Student: How does a nanobody grip a site that mixes charged loops, exposed backbone and hydrophobic strands?

Tutor: It has to satisfy the polar groups it buries while fitting the nonpolar ones. That is the problem posed by thiamine monophosphate synthase from Peptoclostridium litorale. Every structure and outcome here is a computed prediction, with nothing measured.

Student: The target sequence is: MIGDTGMIIVVSSSSICKVDISKCLLESAKGGADYIMIREKRLSKEALLELSLEVSKAIGEHGTKLIVNSDVYAAKQVGAHAVHLSFGDFMSLDRDRMMNIKKFMKIGVSIHSAEEASRAEHFGADYILAGHIFHTNCKAGIEPRGIEFIKDIKDIVNIPLFAIGGINSSNITSAIDAGADGAAVMSIVMESNSPRGEVEKLKTACRASGKIDTANV

The starting nanobody is: EVQLVESGGGLVQPGGSLRLSCAASGFDTSNFNMAWFRQAPGKEREFVAESSIYGRLFYGASVVGRFTMSRDDSKNTVYLQMNSLRAEDTAVYYCAADDIERFDSGYAYWGQGTLVTVSS

Predicted starting complex, target first:
């Protein structure tokens, strides 16, 4: 039985991926990723759909579910588990359009404040991505929100929260202990020579439960 | 203040060449994926080229083999060398910057664009 203490979303980026993106995502699924999010901003709608179909077939044997970023049409055509939207795009939907999407899939929403999280939940989001939690090696100058941001959001919403931004096997347990239901990762997996191994480390760290010393913040 | 300013557009004959530049201010290009897009009249914006923060290059299918993107982060500038131009390349060309740590939307910054016209 797989533990329920933390779910991992692997977010694609062919721009920074060391190997073929489809192979990287398949290896991530083999490593135990719960979800794969296809996020490829430069692809045409048709190219995005083609990649999503290829990945969906490859990961399905491993129990990994597909999320498609932004493109509701592609998500529907591939039978994705969820479509992921920006807060602005989500809140721009009218209720009829939102309910039509929800006939076919879950809707995830990126948020950057507790206020946005509350509004997304009330409007009908099924899960949220909350970032930027930790400092990242790839980008100087971005101020991390820290684990208190997770606690603040979980105090006012009940839908699943995935922490994003600077997550690795050393800090993921502090995000989970603060109340996150899981985490989303991109760079640490995309840039790895062993995407499978990176995801295995993350899943193992999620299973390690316990209180986290404040020195990690 | 953040700005992306494109230059180098103009009128060119089929088969000719142009080099576009995009000068950035208000942020450090070394921390961003930098990209070129174009939009022809009445058409959707189309991806042209991208240079990742690690120097990997990606091209749209319609321009691969003809266009070359480069970046010089010490000058906070990116370039697009356009060779073997065709009438179909006529468009406004935009420079864009992708903040790779924000997953909720497209490119964070856009230039005003520079017009390229390929005409006999």
């Amino acid at each position: 039985m797989i533990g329920d203490t933390g779910m991992i979303i692997v977010v694609s980026s062919s721009s920074i991926c060391k190997v073929d993106i489809s192979k990287c995502l398949l290896e991530s699924a083999k490593g135990g990723a719960d979800y794969i999010m296809i996020r490829e901003k430069r692809l045409s709608k048709e190219a995005l759909l083609e990649l999503s179909l290829e990945v969906s077939k490859a990961i399905g044997e491993h129990g990994t579910k597909l999320i498609v970023n932004s493109d509701v049409y592609a998500a529907k055509q591939v039978g994705a588990h969820a479509v992921h939207l920006s807060f602005g795009d989500f809140m721009s939907l009218d209720r009829d359009r939102m309910m039509n999407i929800k006939k076919f899939m879950k809707i995830g929403v990126s948020i950057h404040s507790a206020e946005e999280a509350s509004r997304a939940e009330h409007f009908g989001a099924d899960y949220i991505l909350a970032g930027h939690i930790f400092h990242t090696n790839c980008k100087a100058g971005i101020e991390p929100r820290g684990i208190e941001f997770i606690k603040d959001i979980k105090d006012i919403v009940n839908i699943p929260l995935f922490a994003i931004g600077g997550i690795n096997s050393s800090n993921i347990t502090s995000a989970i202990d603060a109340g996150a239901d899981g985490a989303a990762v991109m760079s640490i997996v995309m840039e790895s020579n062993s995407p499978r191994g990176e995801v295995e480390k993350l899943k193992t760290a999620c299973r390690a439960s316990g209180k986290i010393d404040t020195a990690n913040v | 203040e953040v700005q992306l300013v494109e230059s180098g557009g103009g009128l060119v004959q089929p088969g000719g060449s142009l080099r576009l530049s995009c000068a950035a201010s208000g942020f450090d290009t070394s921390n961003f994926n930098m990209a070129w897009f174009r939009q022809a009249p009445g058409k959707e914006r189309e991806f042209v080229a991208e240079s990742s923060i690690y120097g990997r290059l990606f091209y749209g299918a319609s321009v691969v083999g003809r266009f070359t993107m480069s970046r010089d982060d010490s000058k906070n500038t990116v370039y697009l060398q356009m060779n073997s131009l065709r009438a179909e390349d006529t468009a406004v060309y935009y420079c864009a910057a992708d903040d790779i740590e924000r997953f909720d939307s497209g490119y964070a910054y856009w230039g005003q664009g520079t017009l390229v016209t390929v005409s006999s």

Numbering runs sequentially along each chain, without an antibody scheme. What does E101→Q/R102→L, in the binder's CDR3, do?

Tutor: It comes out behind the baseline, our best design so far, in the prediction. E101 rests against target T136 and K139, while R102 lies on H112 and hydrogen-bonds through its backbone to target R39. With both charges removed, no reliable pose emerges, and either substitution could be responsible.

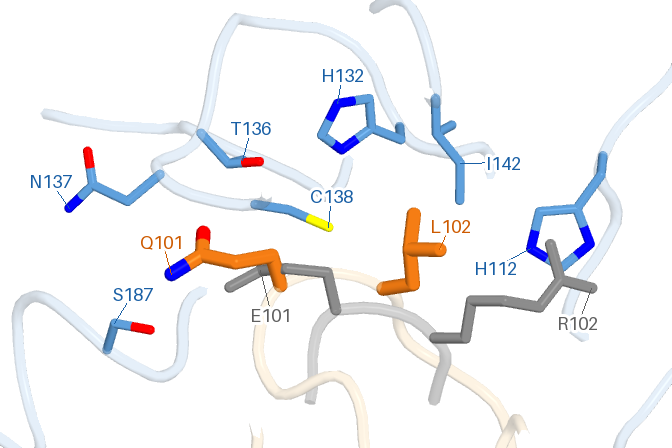
E101→Q/R102→L near target H112, T136 and C138, with old side chains gray, new ones orange and target residues blue. In every panel, a dashed line is a polar contact in that particular model; the discussion ignores those that don't recur across predictions.

Student: And S52→K/F103→L, spanning CDR2 and CDR3?

Tutor: The prediction puts it behind, with no trustworthy placement. Little S52 hydrogen-bonds to the backbone of target S15, and F103 meets target R39 and I164. Lysine may crowd its spot, or leucine may underfill the ring's.

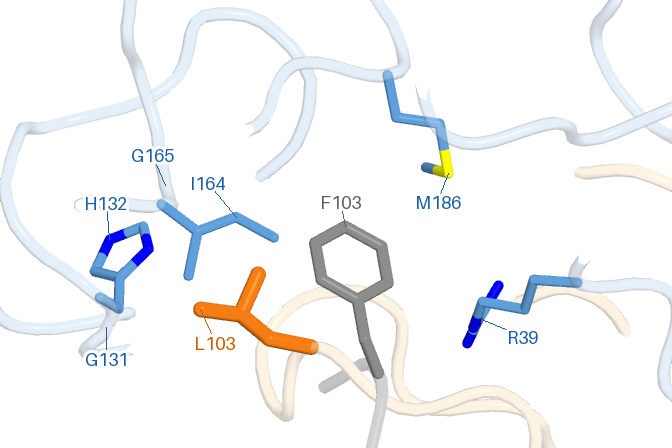
F103→L, laid onto the earlier design's pose, near target R39, I164 and M186.

Student: How about D98→Y/D104→L in CDR3?

Tutor: Behind again, and the pose is uncertain. D98 forms a salt bridge with target K41, which tyrosine cannot replace. D104 only grazes target S86 and H112, so the bridge is the likelier loss, though the pairing leaves that unproven.

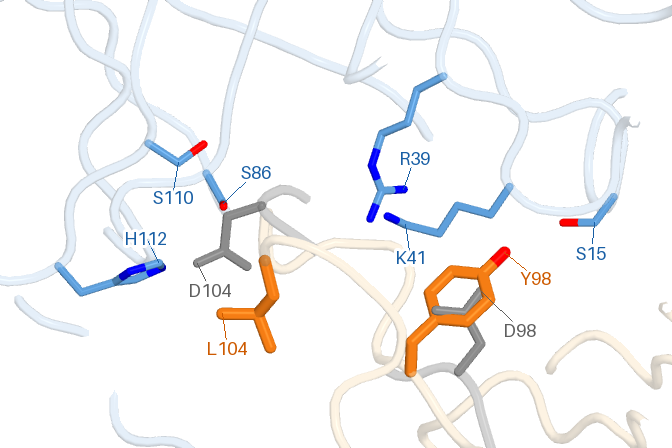
D98→Y/D104→L near target K41, S86 and H112.

Student: What about Y54→W/D99→V?

Tutor: It comes out about level, so the baseline stays. In CDR2, tryptophan still covers target I16 and E191 but lacks tyrosine's hydrogen bond to E191. Valine gives up D99's salt bridge with target K139. Binder G106 loses a backbone bond to K41 while D104 gains one to R39, perhaps partly compensating.

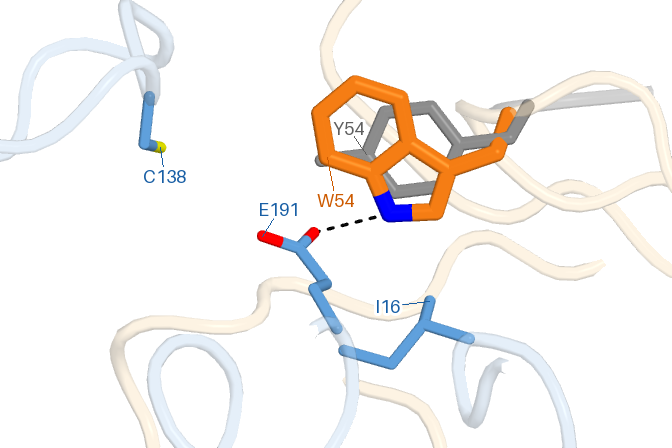
Y54→W near target I16, C138 and E191.

Student: F58→Q alone, in CDR2?

Tutor: That falls behind in the prediction, without a dependable pose. F58 lies across target S14, S15 and R42. A flexible amide is probably a poor replacement for that broad, flat ring.

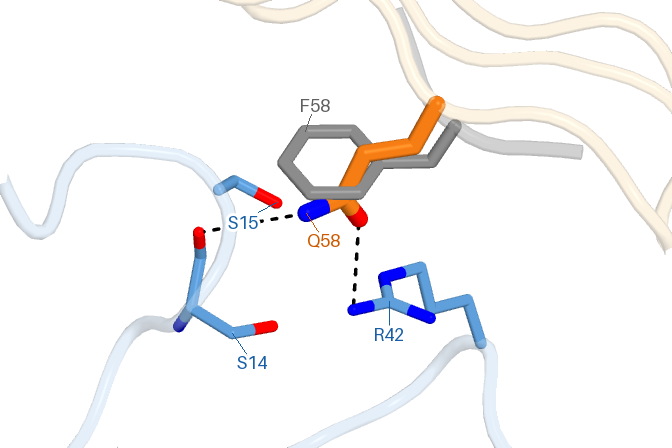
F58→Q near target S14, S15 and R42.

Student: And nearby R56→L?

Tutor: It also comes out behind and cannot be placed with confidence. R56 hydrogen-bonds to the backbone of target C17, and leucine's side chain has no donor to offer.

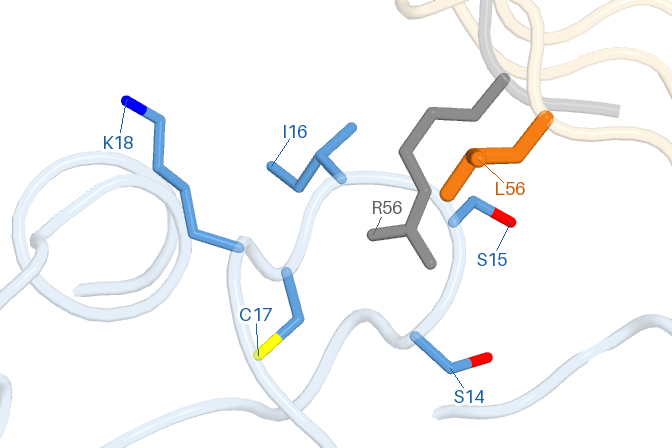
R56→L near target S14, C17 and K18.

Student: What happens with N33→D/G106→P?

Tutor: The pair lands behind, its pose unresolved. N33, in CDR1, just brushes target S15, and G106 bonds through its backbone to target K41. Proline could distort CDR3 there, but the added charge at 33 may matter too.

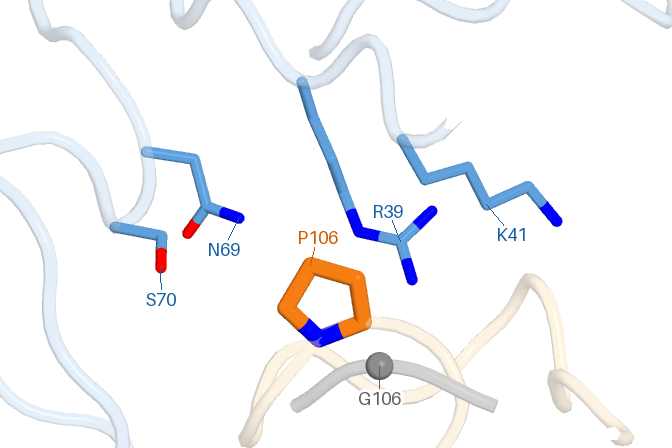
G106→P near target R39, K41 and N69.

Student: And D98→F/G106→A?

Tutor: Behind in the prediction, with no credible pose. Both original residues engage target K41. Aromatics at 98 have now fared badly twice, which suggests the acid matters, although neither step isolates it.

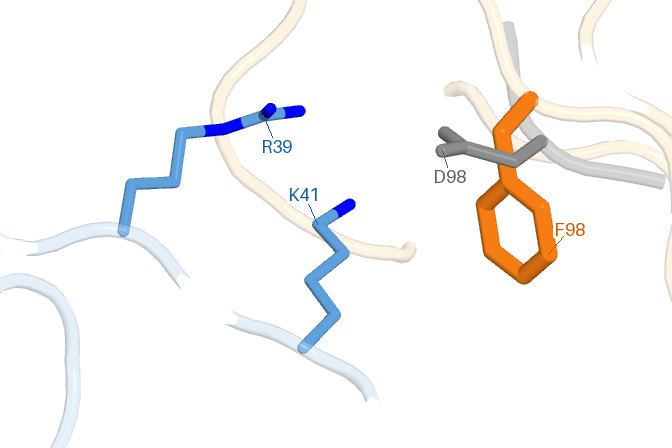
D98→F near target R39 and K41.

Student: What does E101→G do by itself?

Tutor: It comes out behind, and the binder finds no convincing position. Glycine removes the side chain lying against target T136 and K139, and may loosen the loop too.

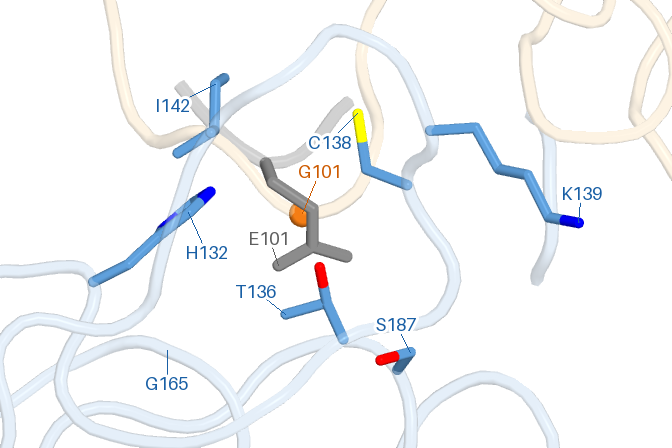
E101→G near target T136, C138 and K139.

Student: Then E101→Y/R102→D?

Tutor: This comes out ahead in the prediction and becomes the baseline. Y101 settles against target H135 instead of T136 and K139. D102 leaves target H112 but keeps the backbone bond to R39. The ring offers more surface, and an acid may suit this basic neighborhood, but the credit cannot be divided.

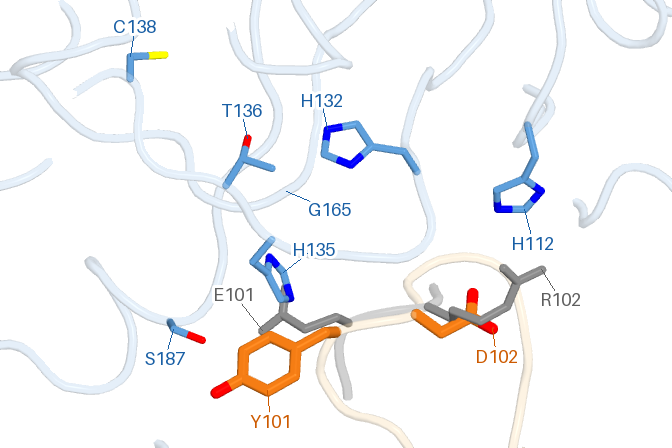
E101→Y/R102→D near target H112, H135 and T136.

Student: On that baseline, F32→Y/R56→K?

Tutor: It moves ahead, and both substitutions carry forward. Residue 32, in CDR1, has no consistent target contact either way. K56 hydrogen-bonds to the backbone of target S14 and C17, as R56 does in the preceding design. The contacts don't explain the gain, though lysine, unlike leucine, preserves a donor.

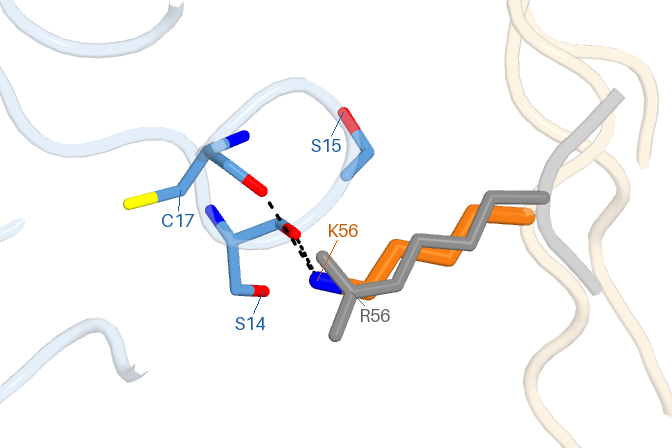
R56→K near target S14, S15 and C17.

Student: How does I100→N/Y107→W fare in CDR3?

Tutor: The prediction places it behind. I100 touches target I16 and M186 and makes a backbone bond to R39; asparagine keeps only M186. W107 sits more firmly on target K41, but binder D102 loses its backbone bond there. Polarity beside I16 may be the cost, though both substitutions are in play.

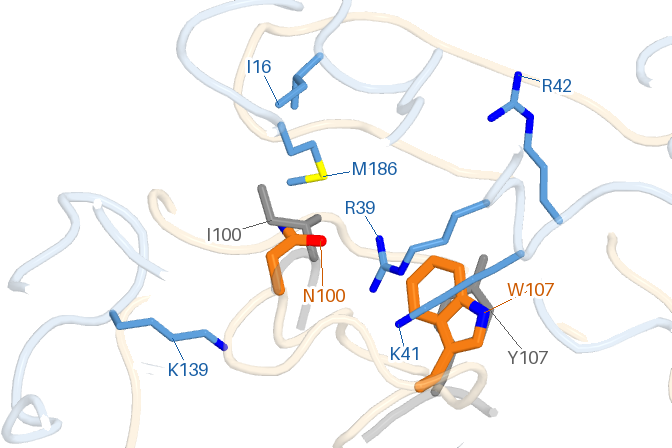
I100→N/Y107→W near target I16, K41 and M186.

Student: And Y101→H?

Tutor: It comes out behind. In the current baseline, Y101 lies on target M186 and hydrogen-bonds to S187. Histidine turns toward T136 and K139 instead, and binder I53 loses contact with target I16. The smaller ring apparently cannot match tyrosine's reach.

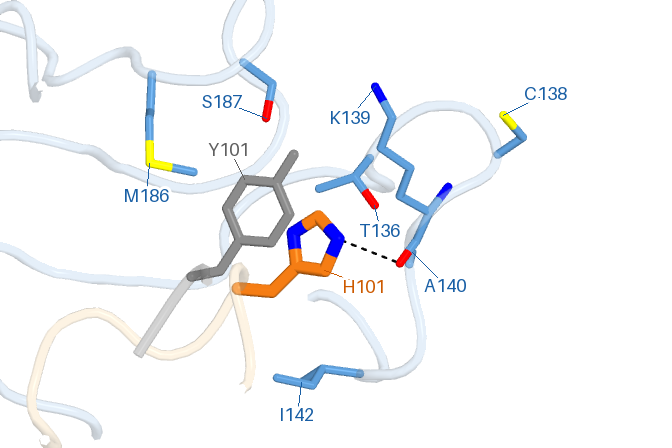
Y101→H near target T136, K139, M186 and S187.

Student: What about I100→P?

Tutor: Proline comes out ahead and is kept. It retains target I16 while giving up M186 and the backbone bond to R39, and binder G106 loses its bond to K41. However, Y101 now presses against target S187 and E191, hydrogen-bonding to the latter. Proline plausibly sets the loop in a shape that presents its neighbor better.

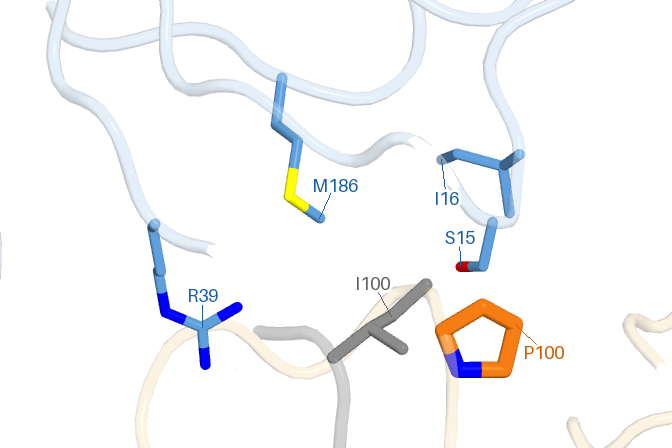
I100→P near target I16, R39 and M186.

Student: Next, Y101→R/F103→Q?

Tutor: That comes out far behind in the prediction, and the pose moves. R101 forms a salt bridge with target E191 but loses tyrosine's contacts with I16 and C138. F103 occupies a largely hydrophobic pocket of target V11, M37, L129 and I164; of those, glutamine keeps only I164, while picking up M186. The new bridge seems unable to repay the packing lost with both rings.

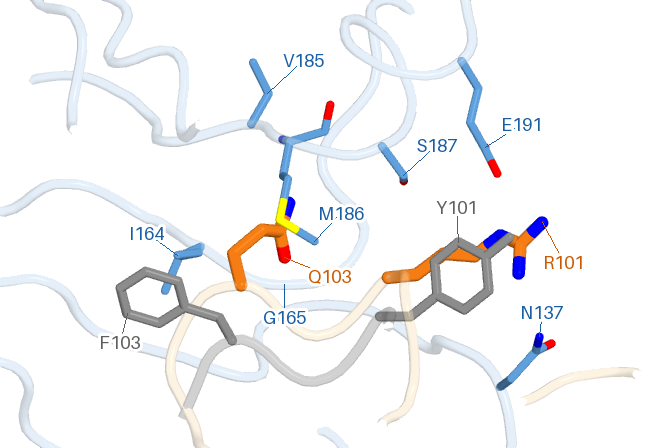
Y101→R/F103→Q near target I164, M186, S187 and E191.

Student: And N31→G/S105→R, in CDR1 and CDR3?

Tutor: It comes out far ahead and becomes the baseline. N31 has no lasting target contact, whereas G31 bonds through its backbone to target K139. Binder Y32 now rests on K139, and D99 gains hydrogen bonds to K139 and K41. R105 simply keeps serine's backbone bonds to target R39 and K41. Glycine may let CDR1 approach more closely, but arginine's share is unknown.

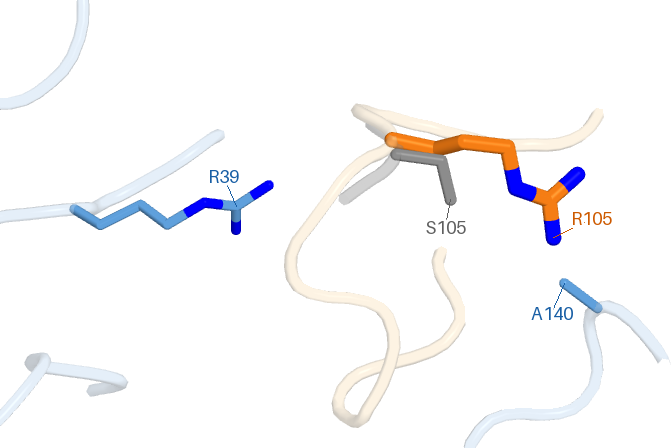
S105→R near target R39 and A140.

Student: Which design is best overall?

Tutor: That last one, far ahead of the start, with a confidently predicted interface. It carries N31→G/F32→Y/R56→K/I100→P/E101→Y/R102→D/S105→R and reads: EVQLVESGGGLVQPGGSLRLSCAASGFDTSGYNMAWFRQAPGKEREFVAESSIYGKLFYGASVVGRFTMSRDDSKNTVYLQMNSLRAEDTAVYYCAADDPYDFDRGYAYWGQGTLVTVSS

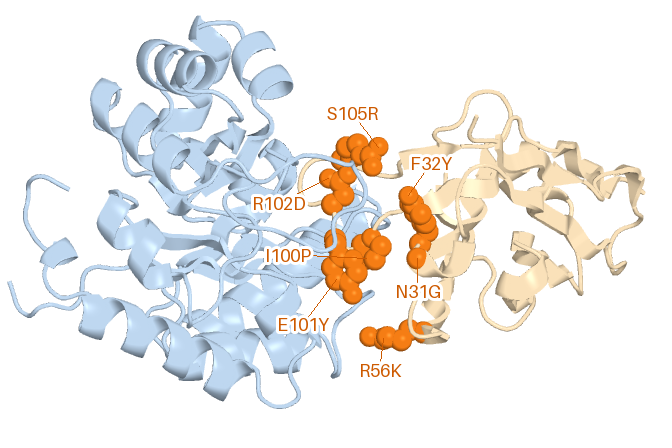
The final complex, with the target pale blue, the binder pale orange and side chains that differ from the start as orange spheres.

Student: So what does this target want from a binder?

Tutor: The predictions favor aromatic rings at key binder positions: F103 in the hydrophobic pocket, Y101 reaching target S187 and E191, and F58 across S14, S15 and R42. Position 54 appears to accept tyrosine or tryptophan, and proline suits 100, beside target I16.

Around those, they favor a small polar residue at 52, a basic donor at 56, and aspartate at 98 facing target K41. Backbone bonds from CDR3 to target R39 and K41, and from G31 to K139, complete the modelled interface.

They disfavor shrinking the rings at 58 and 101 or putting leucine at 56. With less certainty, since the substitutions come in pairs, they also argue against replacing D98, F103 or G106, or making 100 polar.